Fitting an antibody Fv to an acyl-CoA thioesterase

How does an antibody grip a surface where greasy side chains, charges and exposed backbone lie side by side? Covering the nonpolar parts is favorable, but each polar group that loses its water needs a new partner. That is the problem posed by this site, a patchwork of helix, strand and loop on an acyl-CoA thioesterase from Hyphomicrobiales.

The target sequence is: MTVTTERPSRDAFPAKTIQTLRYNDMDTAGHVNNAVYATLFEAGRVPLLYNPEQEMPPAGCHFSIVRLTINFLAETTWPGEVTIGTAVTRIGNSSADLFQAIFDGDRCCATAENVIVLTDSTTRKSTKLPDHARAWLQTLMLQEQG

Our starting Fv is: VH: QVQLQESGPGLVKPSETLSLTCTVSGFSISNYFLHWVRQAPGKGLEWLGVIHSSGIIAYNTPFTSRLTISVDTSKNQFSLKLSSVTAADTAVYYCARQLLLALDHWGQGTLVTVSS VL: EIVLTQSPDFQSVTPKEKVTITCRASQSVGSYLHWYQQKPDQSPKLLIKHASTLESGIPSRFSGSGSGTDFTLTINSLEAEDAATYYCQQFYRLPFTFGQGTKLEIK

Here is the predicted structure of the unmutated complex.
Amino acid sequence: MTVTTERPSRDAFPAKTIQTLRYNDMDTAGHVNNAVYATLFEAGRVPLLYNPEQEMPPAGCHFSIVRLTINFLAETTWPGEVTIGTAVTRIGNSSADLFQAIFDGDRCCATAENVIVLTDSTTRKSTKLPDHARAWLQTLMLQEQG
Amino acid sequence: QVQLQESGPGLVKPSETLSLTCTVSGFSISNYFLHWVRQAPGKGLEWLGVIHSSGIIAYNTPFTSRLTISVDTSKNQFSLKLSSVTAADTAVYYCARQLLLALDHWGQGTLVTVSS
Amino acid sequence: EIVLTQSPDFQSVTPKEKVTITCRASQSVGSYLHWYQQKPDQSPKLLIKHASTLESGIPSRFSGSGSGTDFTLTINSLEAEDAATYYCQQFYRLPFTFGQGTKLEIK
Repeated sequence: MTVTTERPSRDAFPAKTIQTLRYNDMDTAGHVNNAVYATLFEAGRVPLLYNPEQEMPPAGCHFSIVRLTINFLAETTWPGEVTIGTAVTRIGNSSADLFQAIFDGDRCCATAENVIVLTDSTTRKSTKLPDHARAWLQTLMLQEQG
Repeated sequence: QVQLQESGPGLVKPSETLSLTCTVSGFSISNYFLHWVRQAPGKGLEWLGVIHSSGIIAYNTPFTSRLTISVDTSKNQFSLKLSSVTAADTAVYYCARQLLLALDHWGQGTLVTVSS
Repeated sequence: EIVLTQSPDFQSVTPKEKVTITCRASQSVGSYLHWYQQKPDQSPKLLIKHASTLESGIPSRFSGSGSGTDFTLTINSLEAEDAATYYCQQFYRLPFTFGQGTKLEIK
């Protein structure tokens, strides 16, 4: 029996982003370059964190990534598209934990664990998540398998 | 003035695909999350899903296998396709705009009937 | 999924009366609950956002209160045009959900 947090299903993620793979994303072995996975994960989280109509990031602030762990689980090749699932797993006082996965069809190819911190752009110190930012992140909480 | 307008066929046969387009004016869809909501005759509102032009999509759980929402920023439009329809999919379909965490503007709605 | 249960499902009301509609969430939604009004043959209209903030252009006879799991929409002096169906909606966690609706009719 497969542990969902190790190899999650794509339906567990509240938000998904579709990206088309490019030939230039391939390494010499014909598979998606490991470094490209980081860029794909970024494409999944940036639109959620930098979204003016949600007032994200909060005025005078930005998000710093303080930890990113990527697990490479299966190979993916061009041509095609991948689905990037993004969810929140914990909301702290000034930080949030994100969990992401990349899918080729239903096959989970990679996962990522992120820690982000809301940072005051002037003082360069962490700052409390305001209520609207917390509320937005709350909408993105990882869905439990039923 | 902010306006949203649903369009598409009013009659769809069972097992076929329901296809609708929402055309907006008074704002650029690239700046907003955009939603589909439906209402079966005499019933309540049912949230279907949301899209953002950045590629972010979320669907309500019962629809994850049948629903596709897409956006065309060049036409200021977004669309809904619902495959394998049955009579249970007969409803008025609404498109709506999200501002912050609320649906502040809605289209007029369009009735789609699923019938043989 | 967060289930919203409204009460009552239906109410016949007299103009000038105070009307109260409740919405109970199956788990806390903080203050991220909204109220919509849908008049017959019309699309829904946002009335109250974030539990208690009146949307621009909505008459002051409408008010909202509550947080967590229990929310109330109040119409302090009902007018004939308030005959409609009222829906609560949580915007706290995907998938977003609506209550089943409360229909108000004029006696």

Every structure and binding effect here is a computational prediction, not a measurement. Binder residues carry HC or LC, for heavy or light chain, and are numbered sequentially rather than by an antibody scheme. Residues without a prefix are the target's.

At the start, CDR-H2 lies against K16, P47 and L48, and CDR-H3 reaches Q54, E55, A135 and W136. CDR-L3 meets P14, Q138 and T139. Each step is compared with the parent, the best design up to that point.

We begin with HC L99S in CDR-H3, where the leucine has no steady contact with the target. The variant's predicted affinity is similar to the parent's, so the parent stays. Serine only grazes Q54, and probably neither side chain contributes much.

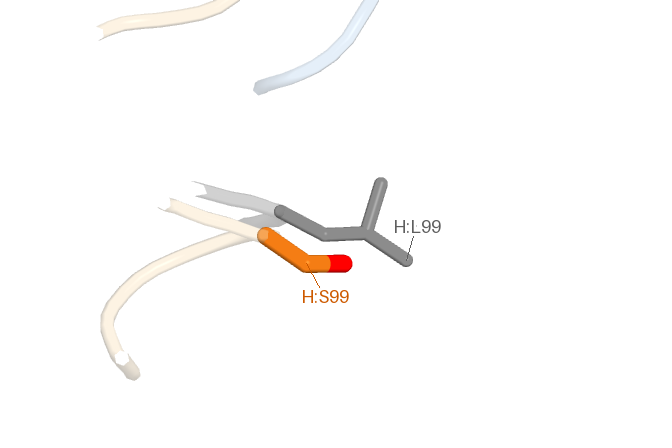
HC L99S is shown with no target residue near enough to draw; in close-ups the old side chain is gray, the new one orange and target residues blue. Dashes in these pictures mark polar contacts in a single prediction; the text goes by what most predictions agree on, which may be fewer bonds.

Step two is HC I57F in CDR-H2, where the isoleucine makes a backbone-to-backbone hydrogen bond with K16. Given this substitution, the binder is expected to bind far better, and it becomes the parent. Phenylalanine keeps that bond and lays its ring along K16, T17 and I18. Nearby, the backbone of HC G55 now bonds to T17, and HC I56 gains contact with T17 and G44. The broad ring seems to cover the target strand and settle the whole loop against it.

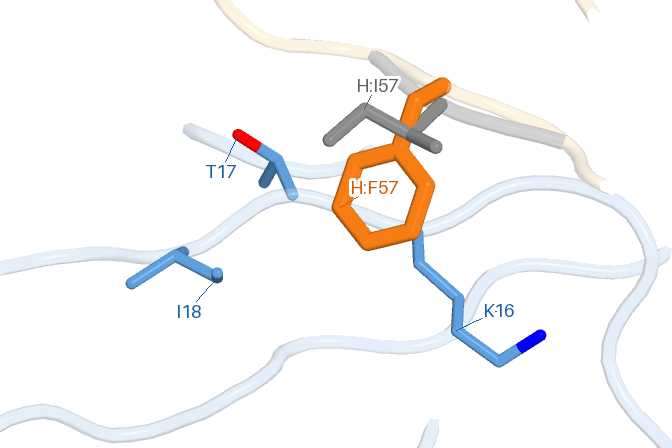
HC I57F is shown with target K16, T17 and I18.

Step three pairs HC Y32L in CDR-H1 with HC S54V in CDR-H2. The tyrosine rests against E53, the serine against P47. This variant loses predicted affinity and is set aside. Valine still meets P47, but leucine finds no steady partner, and both the HC G55 bond to T17 and the HC I56 contact with G44 disappear. Either the missing ring or a branched residue disturbing CDR-H2 could be responsible.

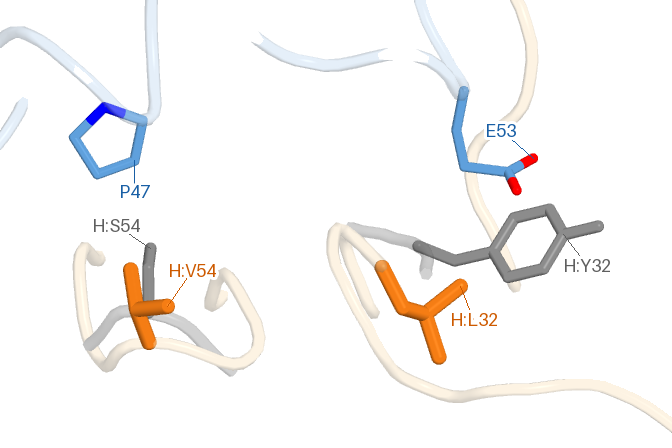
HC Y32L and HC S54V are shown with target P47 and E53.

Step four tries HC L99S on the current parent, whose leucine brushes E53 and Q54. Computed affinity is similar, and the parent is unchanged. Serine just reaches Q54, again suggesting a position at the margin of the interface.

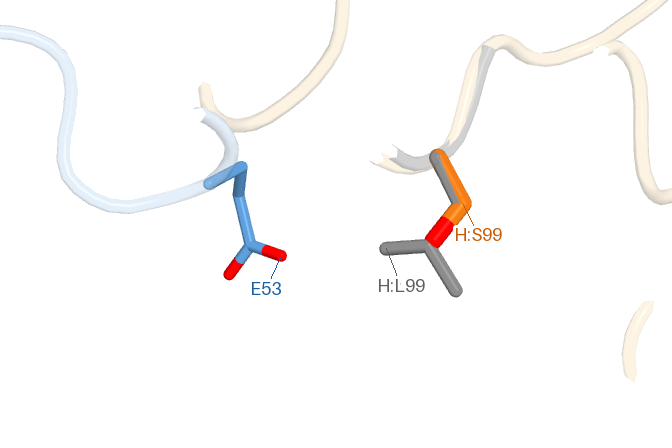
HC L99S is shown with target E53.

Step five is LC Y92R in CDR-L3. The tyrosine lies against Q138 and hydrogen-bonds to it, while its backbone pairs with that of T139. With arginine, the binder is predicted to bind far worse, so tyrosine stays. Arginine makes all the same contacts, so they do not explain the loss. One possibility is the cost of partly burying a charge.

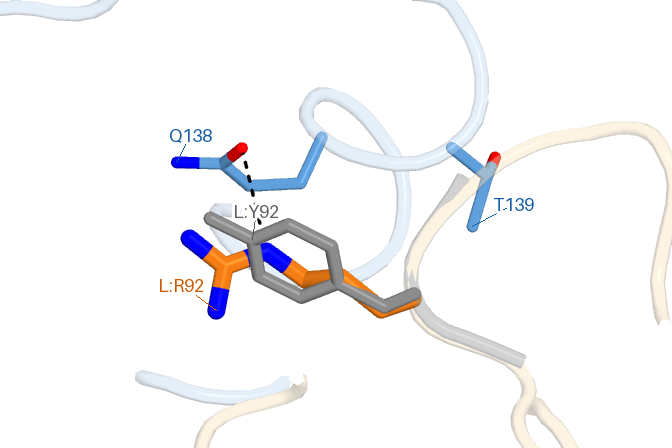
LC Y92R is shown with target Q138 and T139.

Step six combines HC L99S and HC L100K in CDR-H3. The first leucine skims E53 and Q54; the second leans on Q54 and E55 and bonds to Q54 through its backbone. The variant gains predicted affinity, and both substitutions carry forward. Yet serine only grazes E53, and lysine has no steady contact. Framework residue HC T64 now meets D11, while HC I56 leaves G44 and HC Q98 loses a bond to Q54. These contacts offer no clear explanation. Lysine may suit the acidic neighborhood of E53 and E55, but although serine alone changes little, we never see lysine alone.

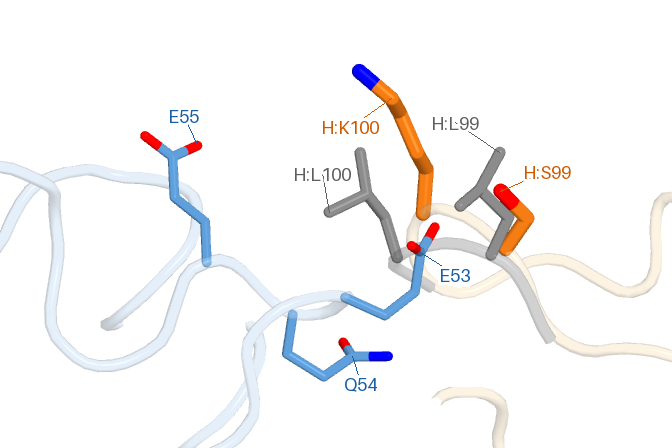
HC L99S and HC L100K are shown with target E53, Q54 and E55.

Step seven is HC I56E, at a CDR-H2 isoleucine nestled among T17, P47 and L48. Predicted affinity is far lower, and the variant is dropped. It cannot be placed on the target with confidence. A carboxylate would probably shed water in this largely nonpolar spot with no countercharge to compensate.

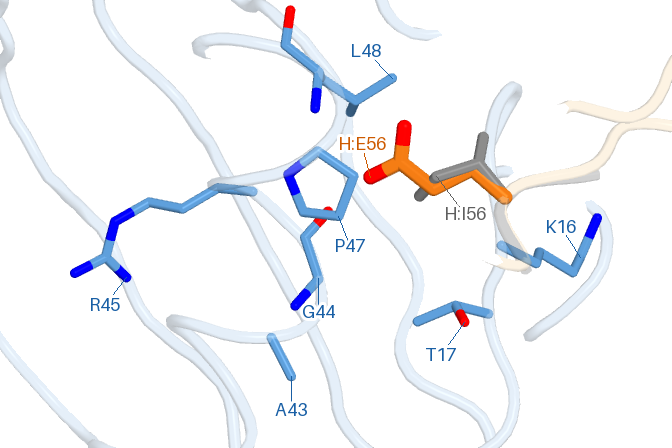
HC I56E is laid onto the parent's pose, among target residues including T17, G44, P47 and L48.

Step eight makes HC F33Y in CDR-H1 together with HC F57I. The first ring contacts Q54 and W136, and the second covers K16 through I18. With both substitutions, the binder is expected to bind far worse, and neither is kept. Tyrosine holds W136 but not Q54. Isoleucine retains only the backbone bond to K16, and HC G55 and HC I56 both lose T17. The uncovered strand is the likely cause, though this pair cannot separate the two effects.

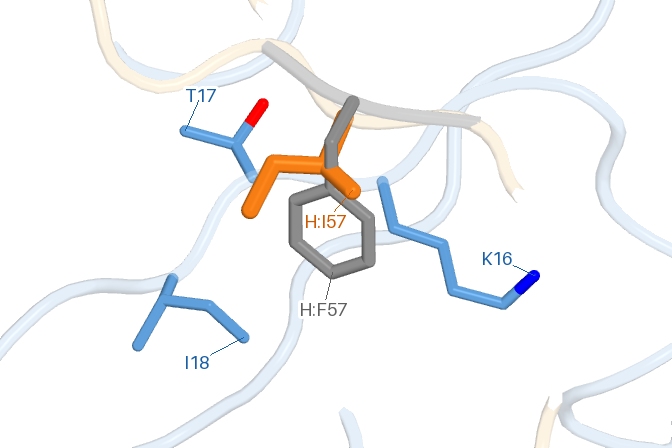
HC F57I is shown with target K16, T17 and I18.

Step nine is HC F57I alone, replacing the ring that lies over K16, T17 and I18. The variant loses a great deal of predicted affinity, and phenylalanine stays. No reliable pose emerges. This reversal is therefore enough for a large loss, presumably because isoleucine, though hydrophobic, lacks the ring's reach and flat face.

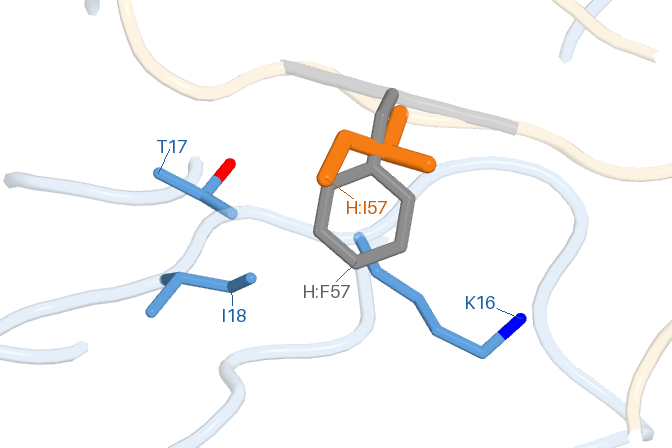
HC F57I is shown beside target K16, T17 and I18.

Step ten is LC Y92H, at the tyrosine that engages Q138 and the backbone of T139. Modelled affinity is similar, and the parent remains. Histidine preserves the packing and both hydrogen bonds. Since arginine preserves them too, what matters may be a mostly neutral aromatic ring, which histidine and tyrosine share.

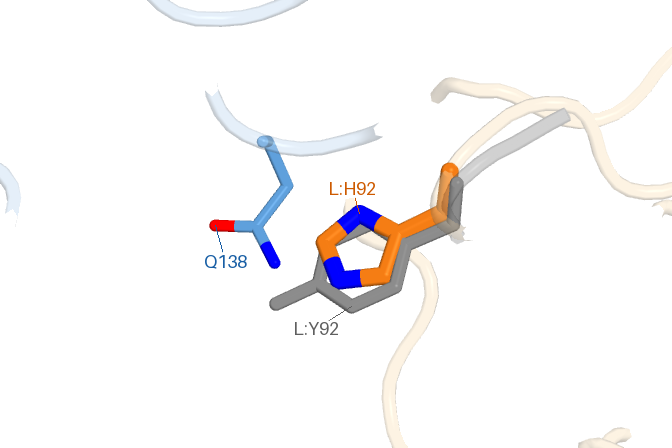
LC Y92H is shown with target Q138.

Step eleven couples HC F57L with LC R93F in CDR-L3. The parent's phenylalanine covers K16 through I18, and its arginine rests on M141. Given this pair, the binder is predicted to bind far worse, so we keep the parent. The pose is too uncertain to read contacts from. Leucine may fall short on the strand as isoleucine does, but the light-chain change could also contribute.

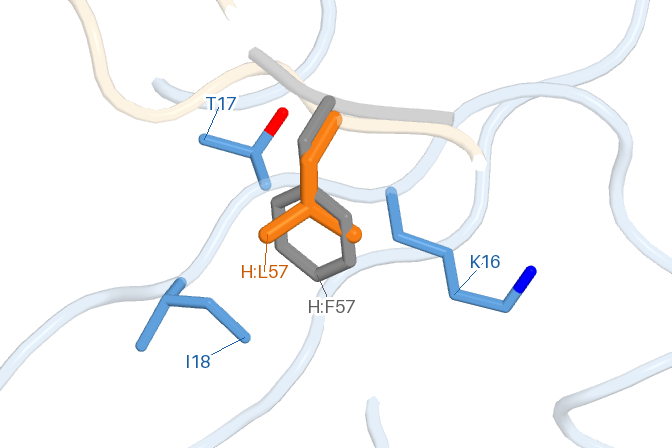
HC F57L is shown with target K16, T17 and I18.

Step twelve joins HC F57N, at that same strand-covering ring, to LC F91N, at a CDR-L3 ring that lightly touches T139. The variant loses much of its predicted affinity and is discarded. It sits in a different pose, with HC N57 lacking a steady partner and LC N91 brushing E53. A small amide probably cannot hold the strand, and removing the light-chain ring may also unsettle the binder's own loops.

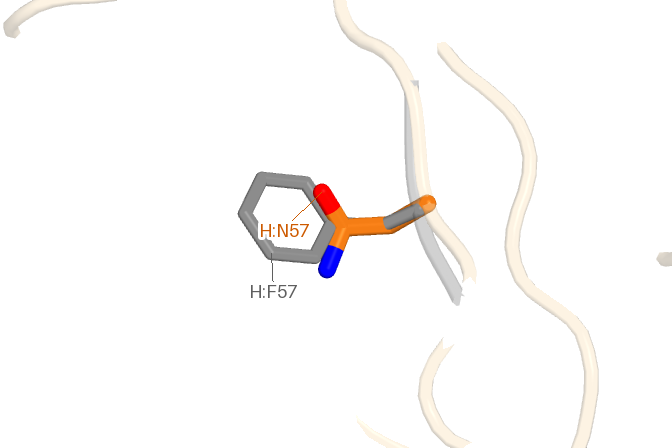
HC F57N is shown with the parent laid onto the variant's pose and no target residue near enough to draw.

Step thirteen is LC L94T in CDR-L3. The leucine presses against P14, and its backbone bonds to T139 and Q143. Computed affinity is far lower, so leucine stays. Threonine hydrogen-bonds to Q143 but gives up P14 and T139. Also gone are the LC R93 contact with M141 and the bonds from HC H52 to N51 and HC G55 to T17. Leucine's nonpolar bulk may help seat both chains.

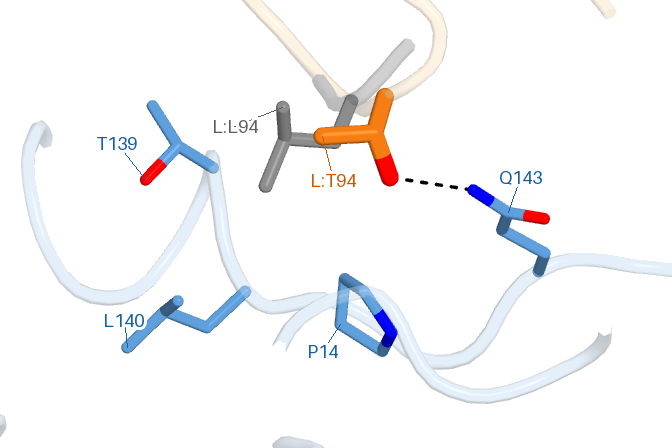
LC L94T is shown with target P14, T139, L140 and Q143.

Step fourteen is HC I56F, at the isoleucine touching T17, P47 and L48. With phenylalanine, the binder is expected to bind about as well, and the parent stands. The ring meets A15, P47 and L140. HC G55 switches its backbone bond from T17 to I18, and HC K100 gains a backbone bond to Q54 and a salt bridge with E55. However, HC F57 loses T17 and HC T64 loses D11. The trades seem to cancel, suggesting that this spot accepts another hydrophobic shape far more readily than glutamate's charge.

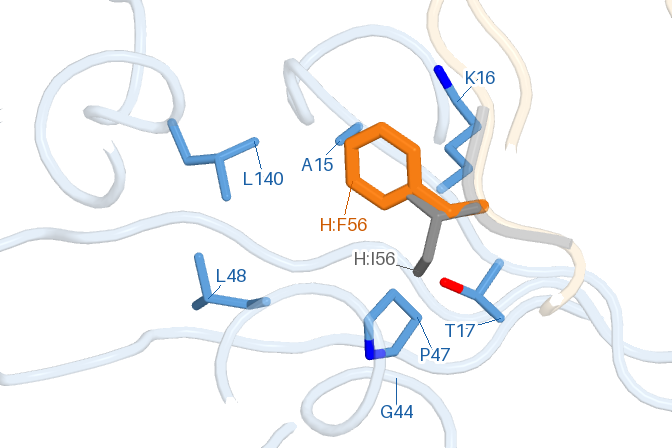
HC I56F is shown among target residues including A15, T17, P47, L48 and L140.

Step fifteen combines HC F33Y and HC S99N. The phenylalanine contacts Q54 and W136, while the serine skims E53. The variant gains predicted affinity and becomes the parent. Tyrosine lies against N51 and W136, and asparagine still only skims E53. HC K100 now forms hydrogen bonds with E53, and HC L101 reaches Q54, although HC H52 loses its bond to N51 and HC S54 leaves P47. CDR-H3 may fit the polar loop better, but neither substitution can claim the credit alone. The result also suggests that the loss in step eight comes mainly from HC F57I.

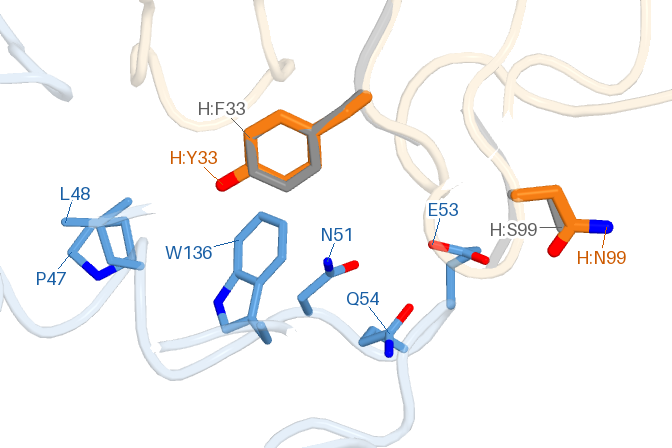
HC F33Y and HC S99N are shown with target residues including N51, E53, Q54 and W136.

Step sixteen pairs HC N99T with LC P95R in CDR-L3. The asparagine has only a glancing contact with E53, as the proline does with Q143. Predicted affinity is far lower, and the parent is retained. No dependable pose is found. Proline may be holding CDR-L3 in shape for its neighbors, though an effect of threonine on CDR-H3 cannot be excluded.

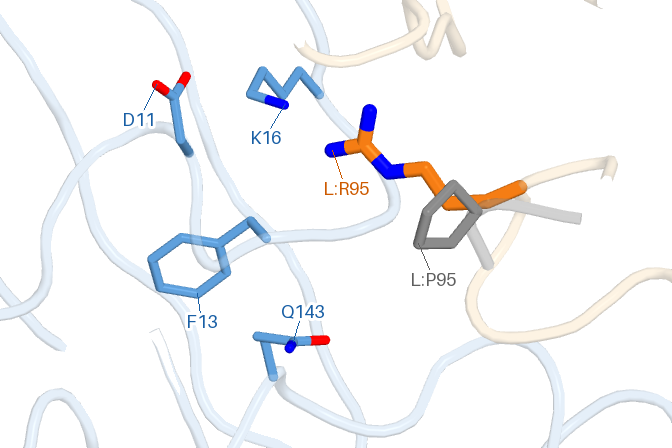
LC P95R is shown with target D11, F13, K16 and Q143.

The best design overall is the one from step fifteen. It differs from the start by HC F33Y, HC I57F, HC L99N and HC L100K, and it is predicted to bind far better, with a confidently modelled interface.

Its sequence is: VH: QVQLQESGPGLVKPSETLSLTCTVSGFSISNYYLHWVRQAPGKGLEWLGVIHSSGIFAYNTPFTSRLTISVDTSKNQFSLKLSSVTAADTAVYYCARQNKLALDHWGQGTLVTVSS VL: EIVLTQSPDFQSVTPKEKVTITCRASQSVGSYLHWYQQKPDQSPKLLIKHASTLESGIPSRFSGSGSGTDFTLTINSLEAEDAATYYCQQFYRLPFTFGQGTKLEIK

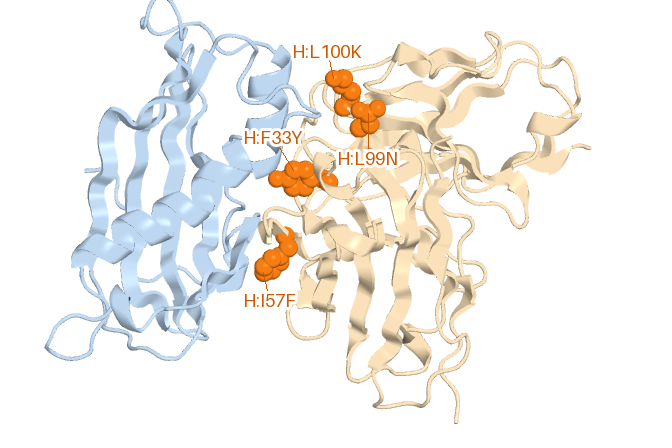
The final complex is shown with the target pale blue, the binder pale orange and side chains that differ from the start as orange spheres.

So what does this target want? Most clearly, the predictions favor phenylalanine at HC 57, covering K16 through I18 while its backbone bonds to the strand. Beside it, HC 56 suits a hydrophobe, either isoleucine or phenylalanine, against P47. On the light chain they favor leucine at LC 94 against P14, and tyrosine or histidine at LC 92 against Q138. HC 33 stays aromatic against W136 throughout, with the untested HC L101 alongside. Tyrosine at HC 33, asparagine at HC 99 and lysine at HC 100 are favored near the target's polar, acidic loop, though only as parts of paired substitutions.

The predictions argue against a smaller, nonaromatic residue at HC 57, glutamate at HC 56, arginine at LC 92 and threonine at LC 94. More tentatively, since the evidence comes from pairs, they favor leaving HC Y32, HC S54, LC F91, LC R93 and LC P95 in place.